An arginine-rich surface poses a chemical problem: a binder has to pair with charges that water already solvates well, while also covering the nonpolar patches between them. Such a site lies on the target here, a PPOX class F420-dependent oxidoreductase from an unclassified Streptomyces. Every structure below is predicted, and every binding outcome is computed from those modelled interfaces rather than measured.

The target sequence: MPSNDARTEVLALLGDHGRGGVLTLKKDGRPQVSTVDFAHDPATGRVRFSTTQDRAKVRNLRRDPRISLYVSRPDGGAYGVYEGTASLTPVAAAPDDASVEELVDLYRAVRGEHPDWDEYRRVMVEDGRLVVSFTIGHVYGWGGV

The starting minibinder, 63 residues long: SDEEALEYYMAERRRNRNFTEDELEMLLDLIELVMMGNGVFLSEEAEEVKAAVLADAAEKEAQ

Here is the predicted structure of the unmutated complex.
């Protein structure tokens, strides 16, 4: 049986940010899998990534908000799966709206300071971007040694 | 790298390859990773490909 130590080790694979596979459910139940750069807040268990409004993963999550993230160590000797229920921000509509503020915060968490935040904000609106987030519930995998 | 993969798949698209719905989604993932890794910059060629792929993906999804 997994222990608190095992869960802690698997959660540690996420770090504060990284790259992983996101799994959403197509209409027929088959997984749709895509690679994302994500941010993770260990204190709250929150995971975030961004996407644009007209993507398969967004349509899938609006229908069925169940989401999984898969992360593995590069050598294949450890992996984790992190399940949750997704929430989506409104699509960015103005450079200073709440969705864009979330997108700015997310960029900072993954990549640090942007050299031109005004440009970044404009692009978020032009792209029709939004933030997907979930709080990690069920976890499985093994974190290695 | 993400950029090397994007150059490869832009070349494949120029060869008149008919991408499936999943391949279009994959290409959009790749374009996004390159864009966000470069402070939201994309070359003019990549911007044109992005627009075309978005249109194709939207059509296939509507079916």
């Amino acid at each position: 049986m997994p222990s608190n130590d095992a869960r802690t080790e698997v959660l540690a694979l996420l770090g504060d940010h990284g790259r992983g596979g996101v799994l959403t459910l197509k209409k027929d139940g088959r997984p749709q899998v895509s690679t994302v750069d994500f941010a993770h807040d260990p204190a709250t268990g929150r995971v975030r990534f961004s996407t644009t409004q007209d993507r398969a993963k967004v349509r899938n999550l609006r229908r069925d908000p169940r989401i999984s993230l898969y992360v593995s160590r590069p050598d294949g000797g450890a992996y984790g799966v992190y399940e949750g229920t997704a929430s989506l921000t409104p699509v960015a509509a103005a450079p200073d709206d709440a969705s864009v503020e979330e997108l700015v915060d997310l960029y900072r968490a993954v990549r640090g300071e942007h050299p031109d935040w005004d440009e970044y904000r404009r692009v978020m609106v032009e792209d029709g971007r939004l933030v997907v987030s979930f709080t990690i519930g069920h976890v499985y995998g093994w974190g290695g040694v | 790298s993400d950029e090397e993969a994007l150059e490869y798949y832009m070349a494949e698209r120029r060869r008149n390859r008919n991408f499936t719905e999943d391949e279009l989604e994959m290409l959009l993932d790749l374009i996004e990773l390159v864009m966000m890794g470069n402070g939201v910059f994309l070359s003019e060629e990549a911007e044109e490909v992005k627009a075309a792929v978005l249109a194709d993906a939207a059509e296939k999804e509507a079916q």

The binder meets the target mainly through its second helix and the following loop. Each design alters the parent, meaning the best binder so far, and all substitutions are in the binder.

The first design combines Glu25Lys and Glu32Thr, and predicted binding is greatly reduced. In the parent, both glutamates sit on the second helix and form salt bridges with the target's Arg55. Glu25 also touches the target's Ala56, and Glu32 pairs with its Arg129. The variant cannot be placed with confidence, plausibly because it loses acids and brings a positive charge to a positive patch.

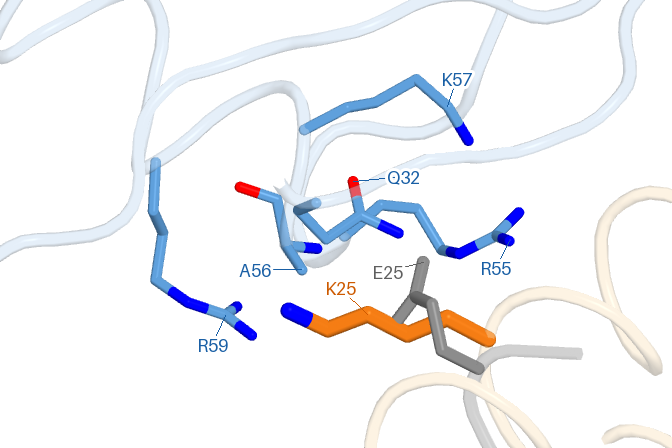
Glu25Lys laid onto the parent's pose, with the old side chain gray, the new one orange and target residues, including Arg55, Ala56 and Lys57, blue. Throughout, dashed lines are the polar contacts of just the one model drawn; a bond that most other predictions lack is treated as absent in the text.

With Glu25Ser and Gly39His, predicted binding is again sharply reduced, and no reliable pose emerges. Serine lacks the reach and charge for the Arg55 salt bridge. In the loop, the parent's Gly39 makes a backbone hydrogen bond to the target's His114, which a bulkier residue might disturb.

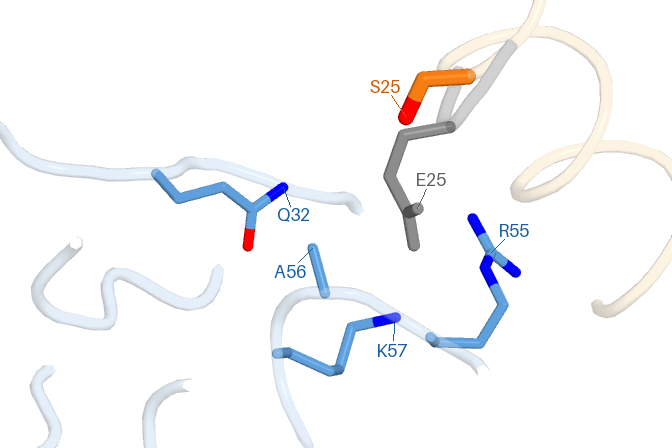
Glu25Ser beside the target's Gln32, Arg55, Ala56 and Lys57.

Asp2Glu with Glu25Phe leaves predicted binding much reduced. The first substitution keeps the charge that pairs the first helix with the target's Arg19, while the second puts a neutral ring in place of an acid. Suspicion falls on position 25, though the pose is too uncertain to read.

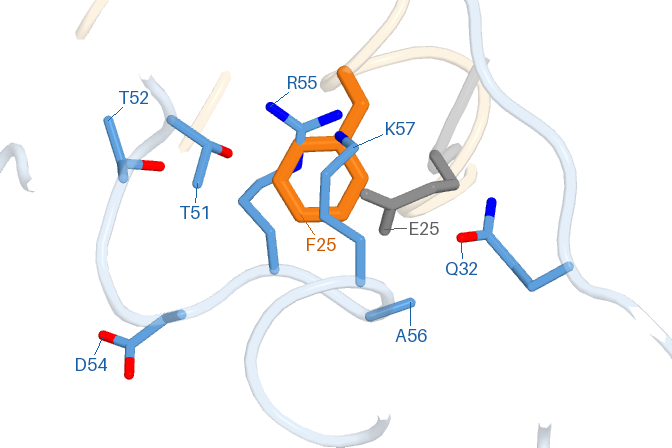
Glu25Phe laid onto the parent's pose, near the target's Asp54, Arg55, Ala56 and Lys57.

Glu32Asp, on its own, improves predicted binding. The shorter acid keeps its salt bridge to the target's Arg129 but no longer lies against that residue or pairs with Arg55. Meanwhile the binder's Asp29 gains a hydrogen bond to target Ser34, Leu33 reaches target Thr35, and Met36 settles against Arg129. Removing a methylene seems to let the helix seat better, and this design becomes the parent.

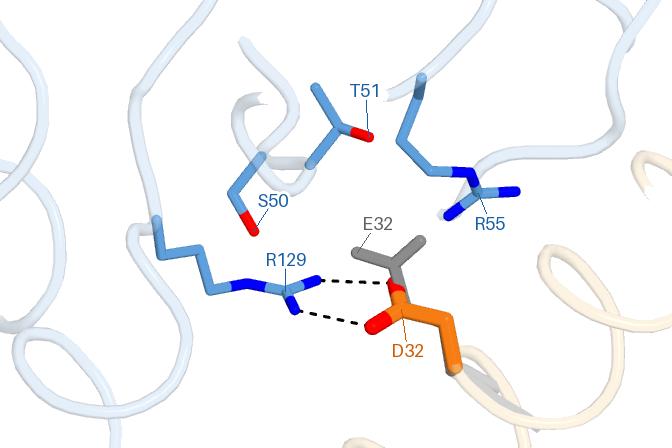
Glu32Asp with the target's Ser50, Thr51, Arg55 and Arg129.

Next comes Leu28Asp, which reduces predicted binding drastically. Leu28, on the second helix, rests against the target's Arg55, and the aspartate version has no dependable pose. An acid might look right beside arginine, but it removes nonpolar contact and may crowd the negative charges of the binder's Glu25, Asp29 and Asp32.

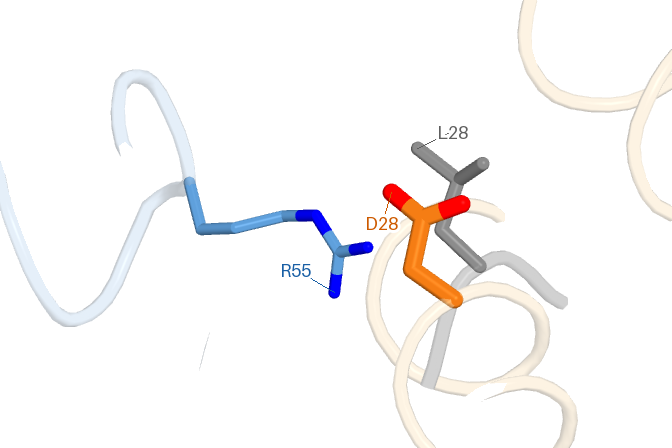
Leu28Asp next to the target's Arg55.

Predicted binding is improved by Asn16Gly, Gly37Ala and Phe41His together. Loop position 16 makes no lasting target contact either way, and position 37 only grazes the target's Arg111, although alanine generally favors a helix. In the following loop, Phe41 had no consistent partner, whereas His41 lies against the target's Glu119 and hydrogen bonds to it. That is an appealing explanation, but nothing isolates it. All three substitutions pass into the new parent.

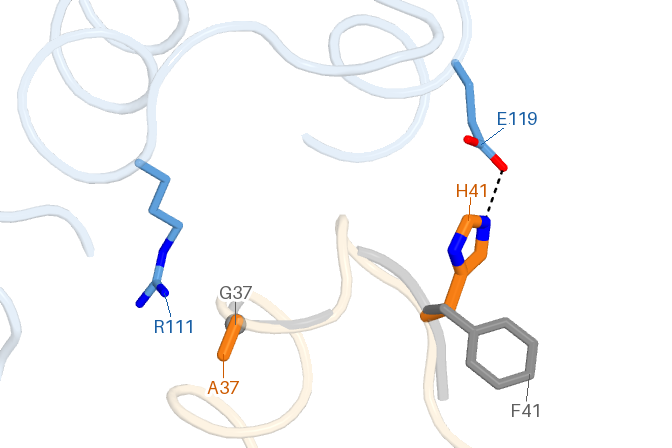
Phe41His and Gly37Ala with the target's Arg111 and Glu119.

Pairing Leu28Val with Leu33Phe gives a large reduction in predicted binding. Valine still touches the target's Arg55. Phenylalanine keeps leucine's contacts with target Arg19, Thr35 and Val36 and extends to target Asp37, but the binder's Asp29 loses its hold on Ser34. The ring may shift the helix, or valine, a poorer helix former, may weaken it.

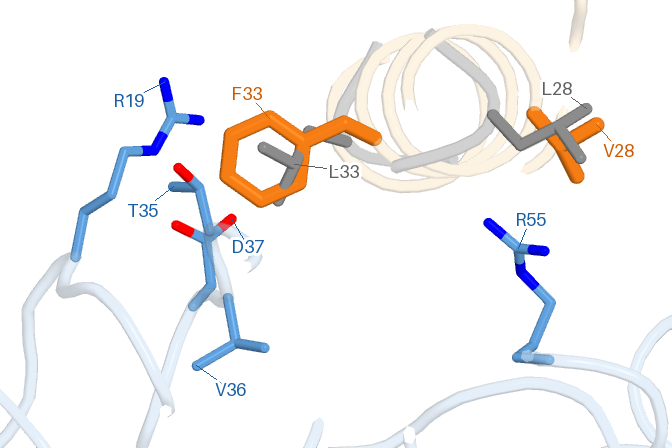
Leu33Phe and Leu28Val near the target's Arg19, Thr35, Val36, Asp37 and Arg55.

Asp2Ser leaves predicted binding essentially unchanged. The salt bridge to the target's Arg19 disappears and serine finds no replacement, suggesting that this pair near the binder's terminus contributes little. The parent stays as it is.

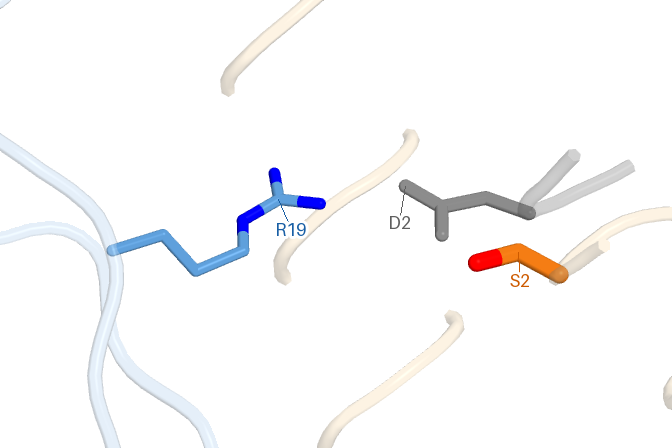
Asp2Ser beside the target's Arg19.

Under Leu33Ser and Met36Val, predicted binding is heavily reduced. Serine only brushes the target's Arg19 and gives up Thr35 and Val36. Valine touches target Arg111, but methionine's contact with Tyr107 and the backbone hydrogen bond to Arg111 are gone. Both smaller side chains probably leave the middle of the interface underfilled.

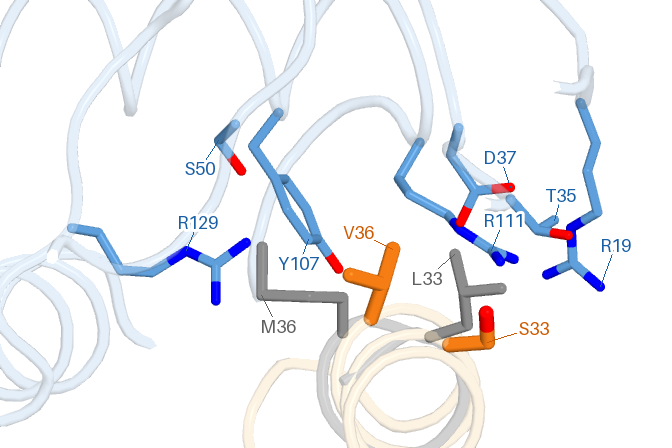
Met36Val and Leu33Ser among the target's Arg19, Thr35, Tyr107, Arg111 and Arg129.

A design carrying Glu25Val and Leu33Trp has far reduced predicted binding and no trustworthy pose. Valine cannot form a salt bridge with the target's Arg55, and tryptophan may be too large for leucine's place over target Thr35 and Val36. Either could be responsible.

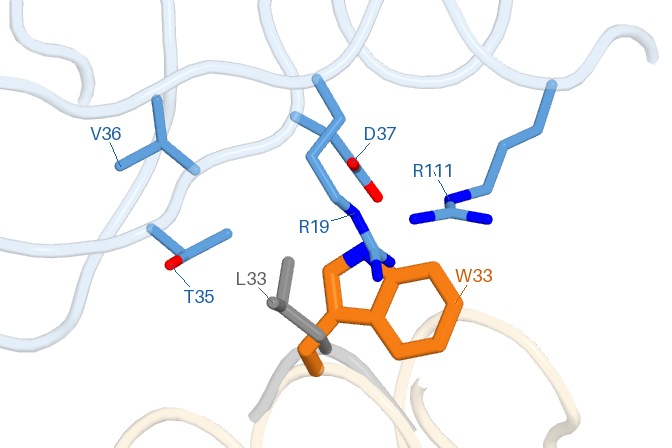
Leu33Trp laid onto the parent's pose, against the target's Arg19, Thr35, Val36 and Asp37.

Glu25Ala alone reduces predicted binding steeply. Alanine scarcely reaches the target's Arg55, and the salt bridge and hydrogen bonds to Arg55 and Ala56 vanish. The binder's Asp22 also parts from target Lys26, and Asp29 from Ser34. This single substitution suggests that Glu25 anchors a whole stretch of the helix.

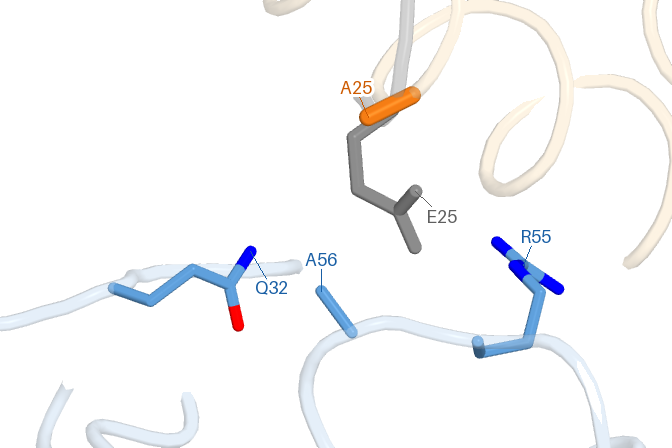
Glu25Ala with the target's Gln32, Arg55 and Ala56.

Glu25Gln, Asp29Tyr and Met36Asp arrive together, and predicted binding is severely reduced. The model finds no convincing placement. Glutamine keeps glutamate's shape without its charge, tyrosine removes the acid that paired with target Arg55 and Lys57, and aspartate puts a charge where methionine met target Tyr107. Their separate costs are unknown.

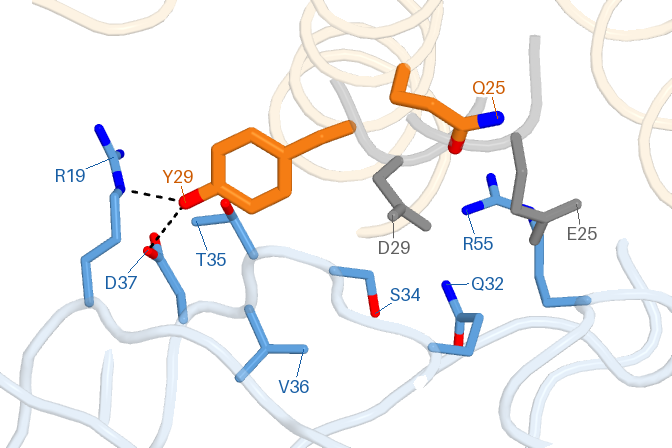
Asp29Tyr and Glu25Gln near the target's Gln32, Ser34, Thr35 and Arg55.

With Asp29Glu and Val40Tyr, predicted binding is reduced. The longer acid keeps its salt bridges but loses the hydrogen bond to target Ser34. In the loop, tyrosine spreads beyond valine's partners, target Tyr120 and Val123, onto Tyr107, Met124 and Arg129. Yet the binder's Glu25 loses its bonds to Arg55, and Asp22 its bridge to Lys26. Extra contact at one end may come at the expense of the anchor at the other.

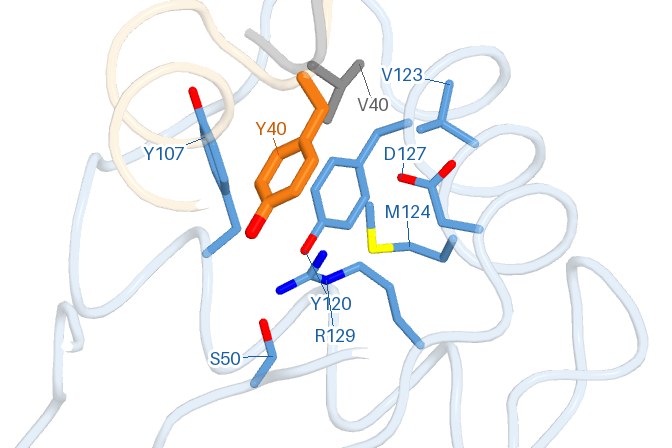
Val40Tyr among the target's Tyr107, Tyr120, Val123, Met124 and Arg129.

The combination of Met35Tyr and Val53Ala improves predicted binding. Met35, on the second helix, only skimmed the target's Asp127 and Arg129, while tyrosine lies against Asp127 and hydrogen bonds to it, a natural role for its hydroxyl. Position 53, on the third helix, has no steady contact in either form, and His41 loses its packing against target Glu119. Tyrosine is the likelier contributor, though it is not tested alone. Both substitutions are carried forward.

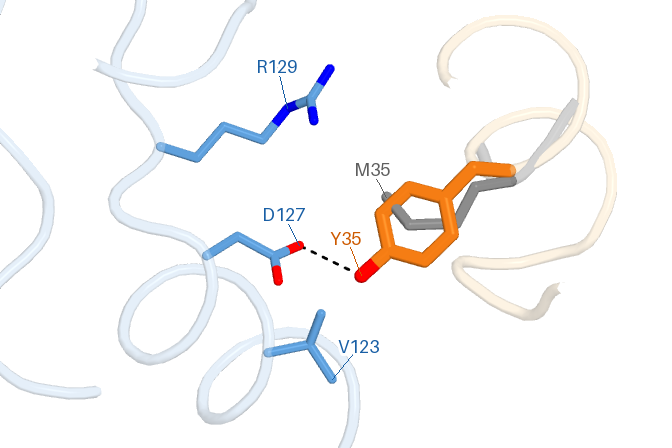
Met35Tyr with the target's Val123, Asp127 and Arg129.

Predicted binding is reduced when Leu33Met joins Val40Ala. Methionine touches the same target residues as leucine, but alanine keeps only Tyr120 and loses Val123. Farther away, the binder's Glu61 stops packing against target Arg59. Thinner nonpolar coverage at position 40 is a reasonable guess at the cause.

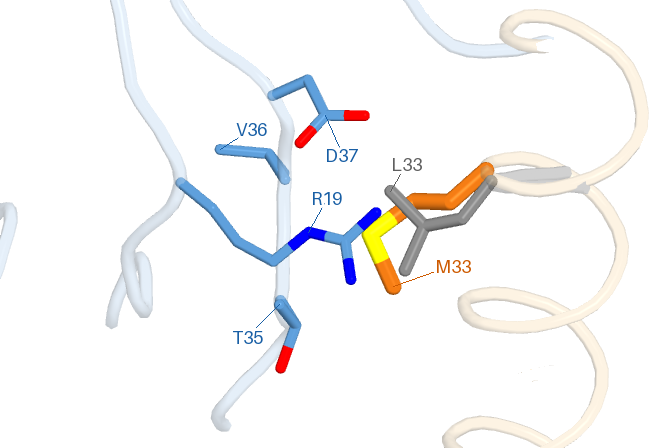
Leu33Met over the target's Arg19, Thr35, Val36 and Asp37.

Asp22Trp, Tyr35Lys and Ala37Asp together reduce predicted binding. Tryptophan trades the salt bridge to target Lys26 for packing on Lys26, Gln32 and Ala56, and lysine forms a salt bridge with target Asp127. The binder's new Asp37 pairs with Arg19 and Arg111, but sits close to the target's own Asp37. That repulsion, along with lost contacts from the binder's Asp29 to Ser34 and Leu33 to Val36, may outweigh the new charge pairs.

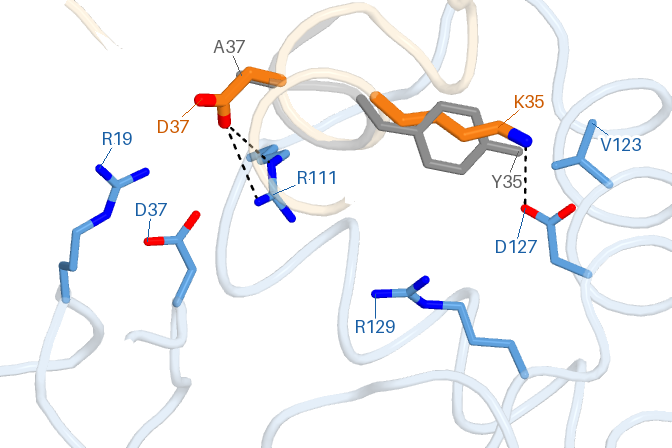
Tyr35Lys and Ala37Asp near the target's Arg19, Asp37, Arg111 and Asp127.

Asp32Glu, Tyr35Met and Ala37Gly restore three starting residues, and predicted binding is reduced. Glutamate regains the target's Arg55, but methionine cannot keep the hydrogen bond to Asp127, and glycine, like alanine, hardly meets Arg111. The binder's Asp29 and Leu33 lose packing against target Ser34 and Val36, consistent with the shorter acid seating the helix better.

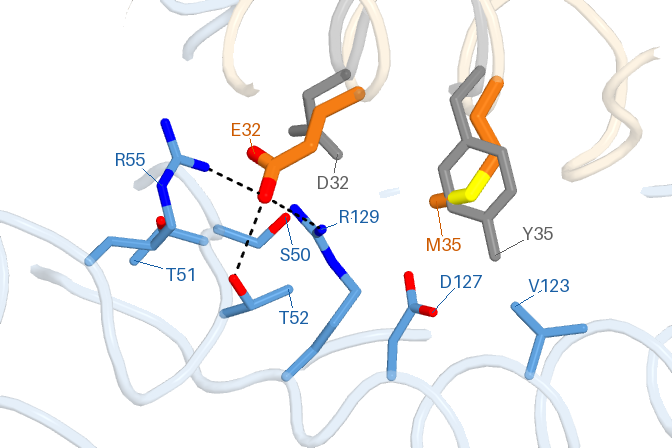
Asp32Glu and Tyr35Met with the target's Arg55, Asp127 and Arg129.

For Glu7Arg, Leu30Ile and Leu33Asn, the result is reduced predicted binding. Positions 7 and 30, on the first and second helices, have no regular target contact before or after. Asparagine still meets target Arg19 but leaves Thr35 and Val36, so the loss of leucine's nonpolar surface is the most visible explanation.

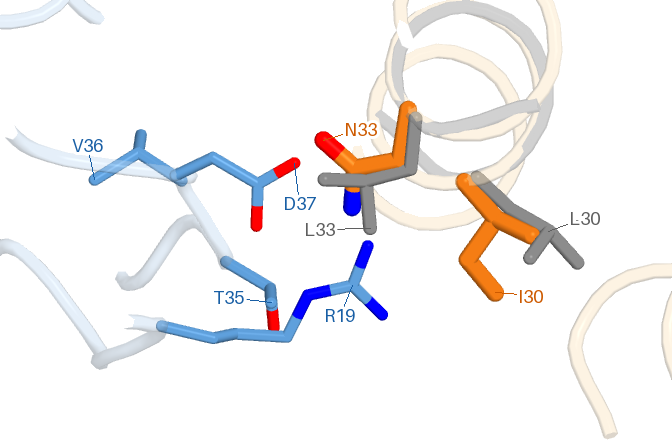
Leu33Asn and Leu30Ile near the target's Arg19, Thr35 and Val36.

Combining Glu25Ala, Leu28Ile and Ala37Lys reduces predicted binding by a wide margin and leaves the pose unresolved. Losing Glu25 was already very costly alone. Isoleucine replaces a leucine that only grazes target Arg55 in this parent, and lysine near target Arg111 could add repulsion.

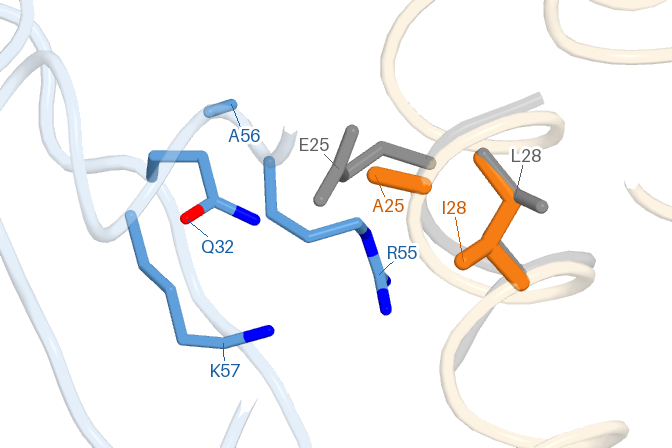
Glu25Ala and Leu28Ile laid onto the parent's pose, beside the target's Arg55, Ala56 and Lys57.

The best design overall carries Asn16Gly, Glu32Asp, Met35Tyr, Gly37Ala, Phe41His and Val53Ala. Its modelled interface is confident, and its predicted binding is greatly improved over the start.

Its sequence: SDEEALEYYMAERRRGRNFTEDELEMLLDLIDLVYMANGVHLSEEAEEVKAAALADAAEKEAQ

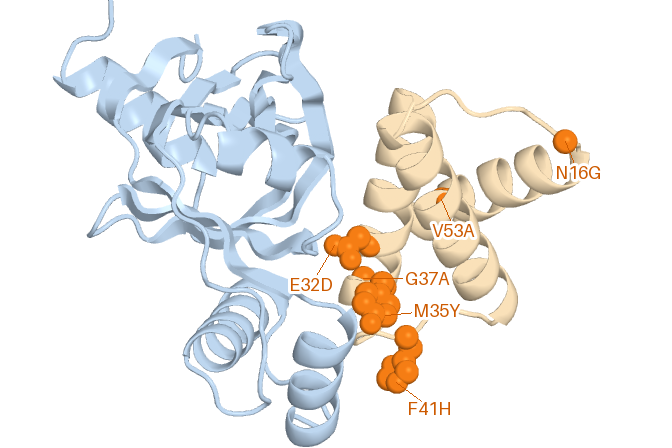
The final complex, with the target pale blue, the binder pale orange and side chains that differ from the start as orange spheres.

For this target, the predictions favor a helix with precisely placed acids. Glutamate at binder position 25, facing the target's Arg55 and Ala56, has the strongest support, since every design replacing it has much lower predicted binding. Aspartate at 29 suits target Ser34, Arg55 and Lys57, and aspartate is preferred to glutamate at 32, opposite Arg129. The acid at position 2 appears dispensable.

Around those charges, the models favor medium-sized nonpolar side chains: leucine at 28, leucine at 33 over target Thr35 and Val36, methionine at 36 against Tyr107, and valine at 40 against Tyr120 and Val123. Tyr35 and His41 offer hydrogen bonds to the target's Asp127 and Glu119. Apart from Leu28, the evidence for these residues comes from combined substitutions, so it is less certain. The predictions argue against an acid at 28, and more tentatively against charge at 37, small or polar residues at 33, and large rings at 33 or 40 that add contact while the helix loses its hold elsewhere.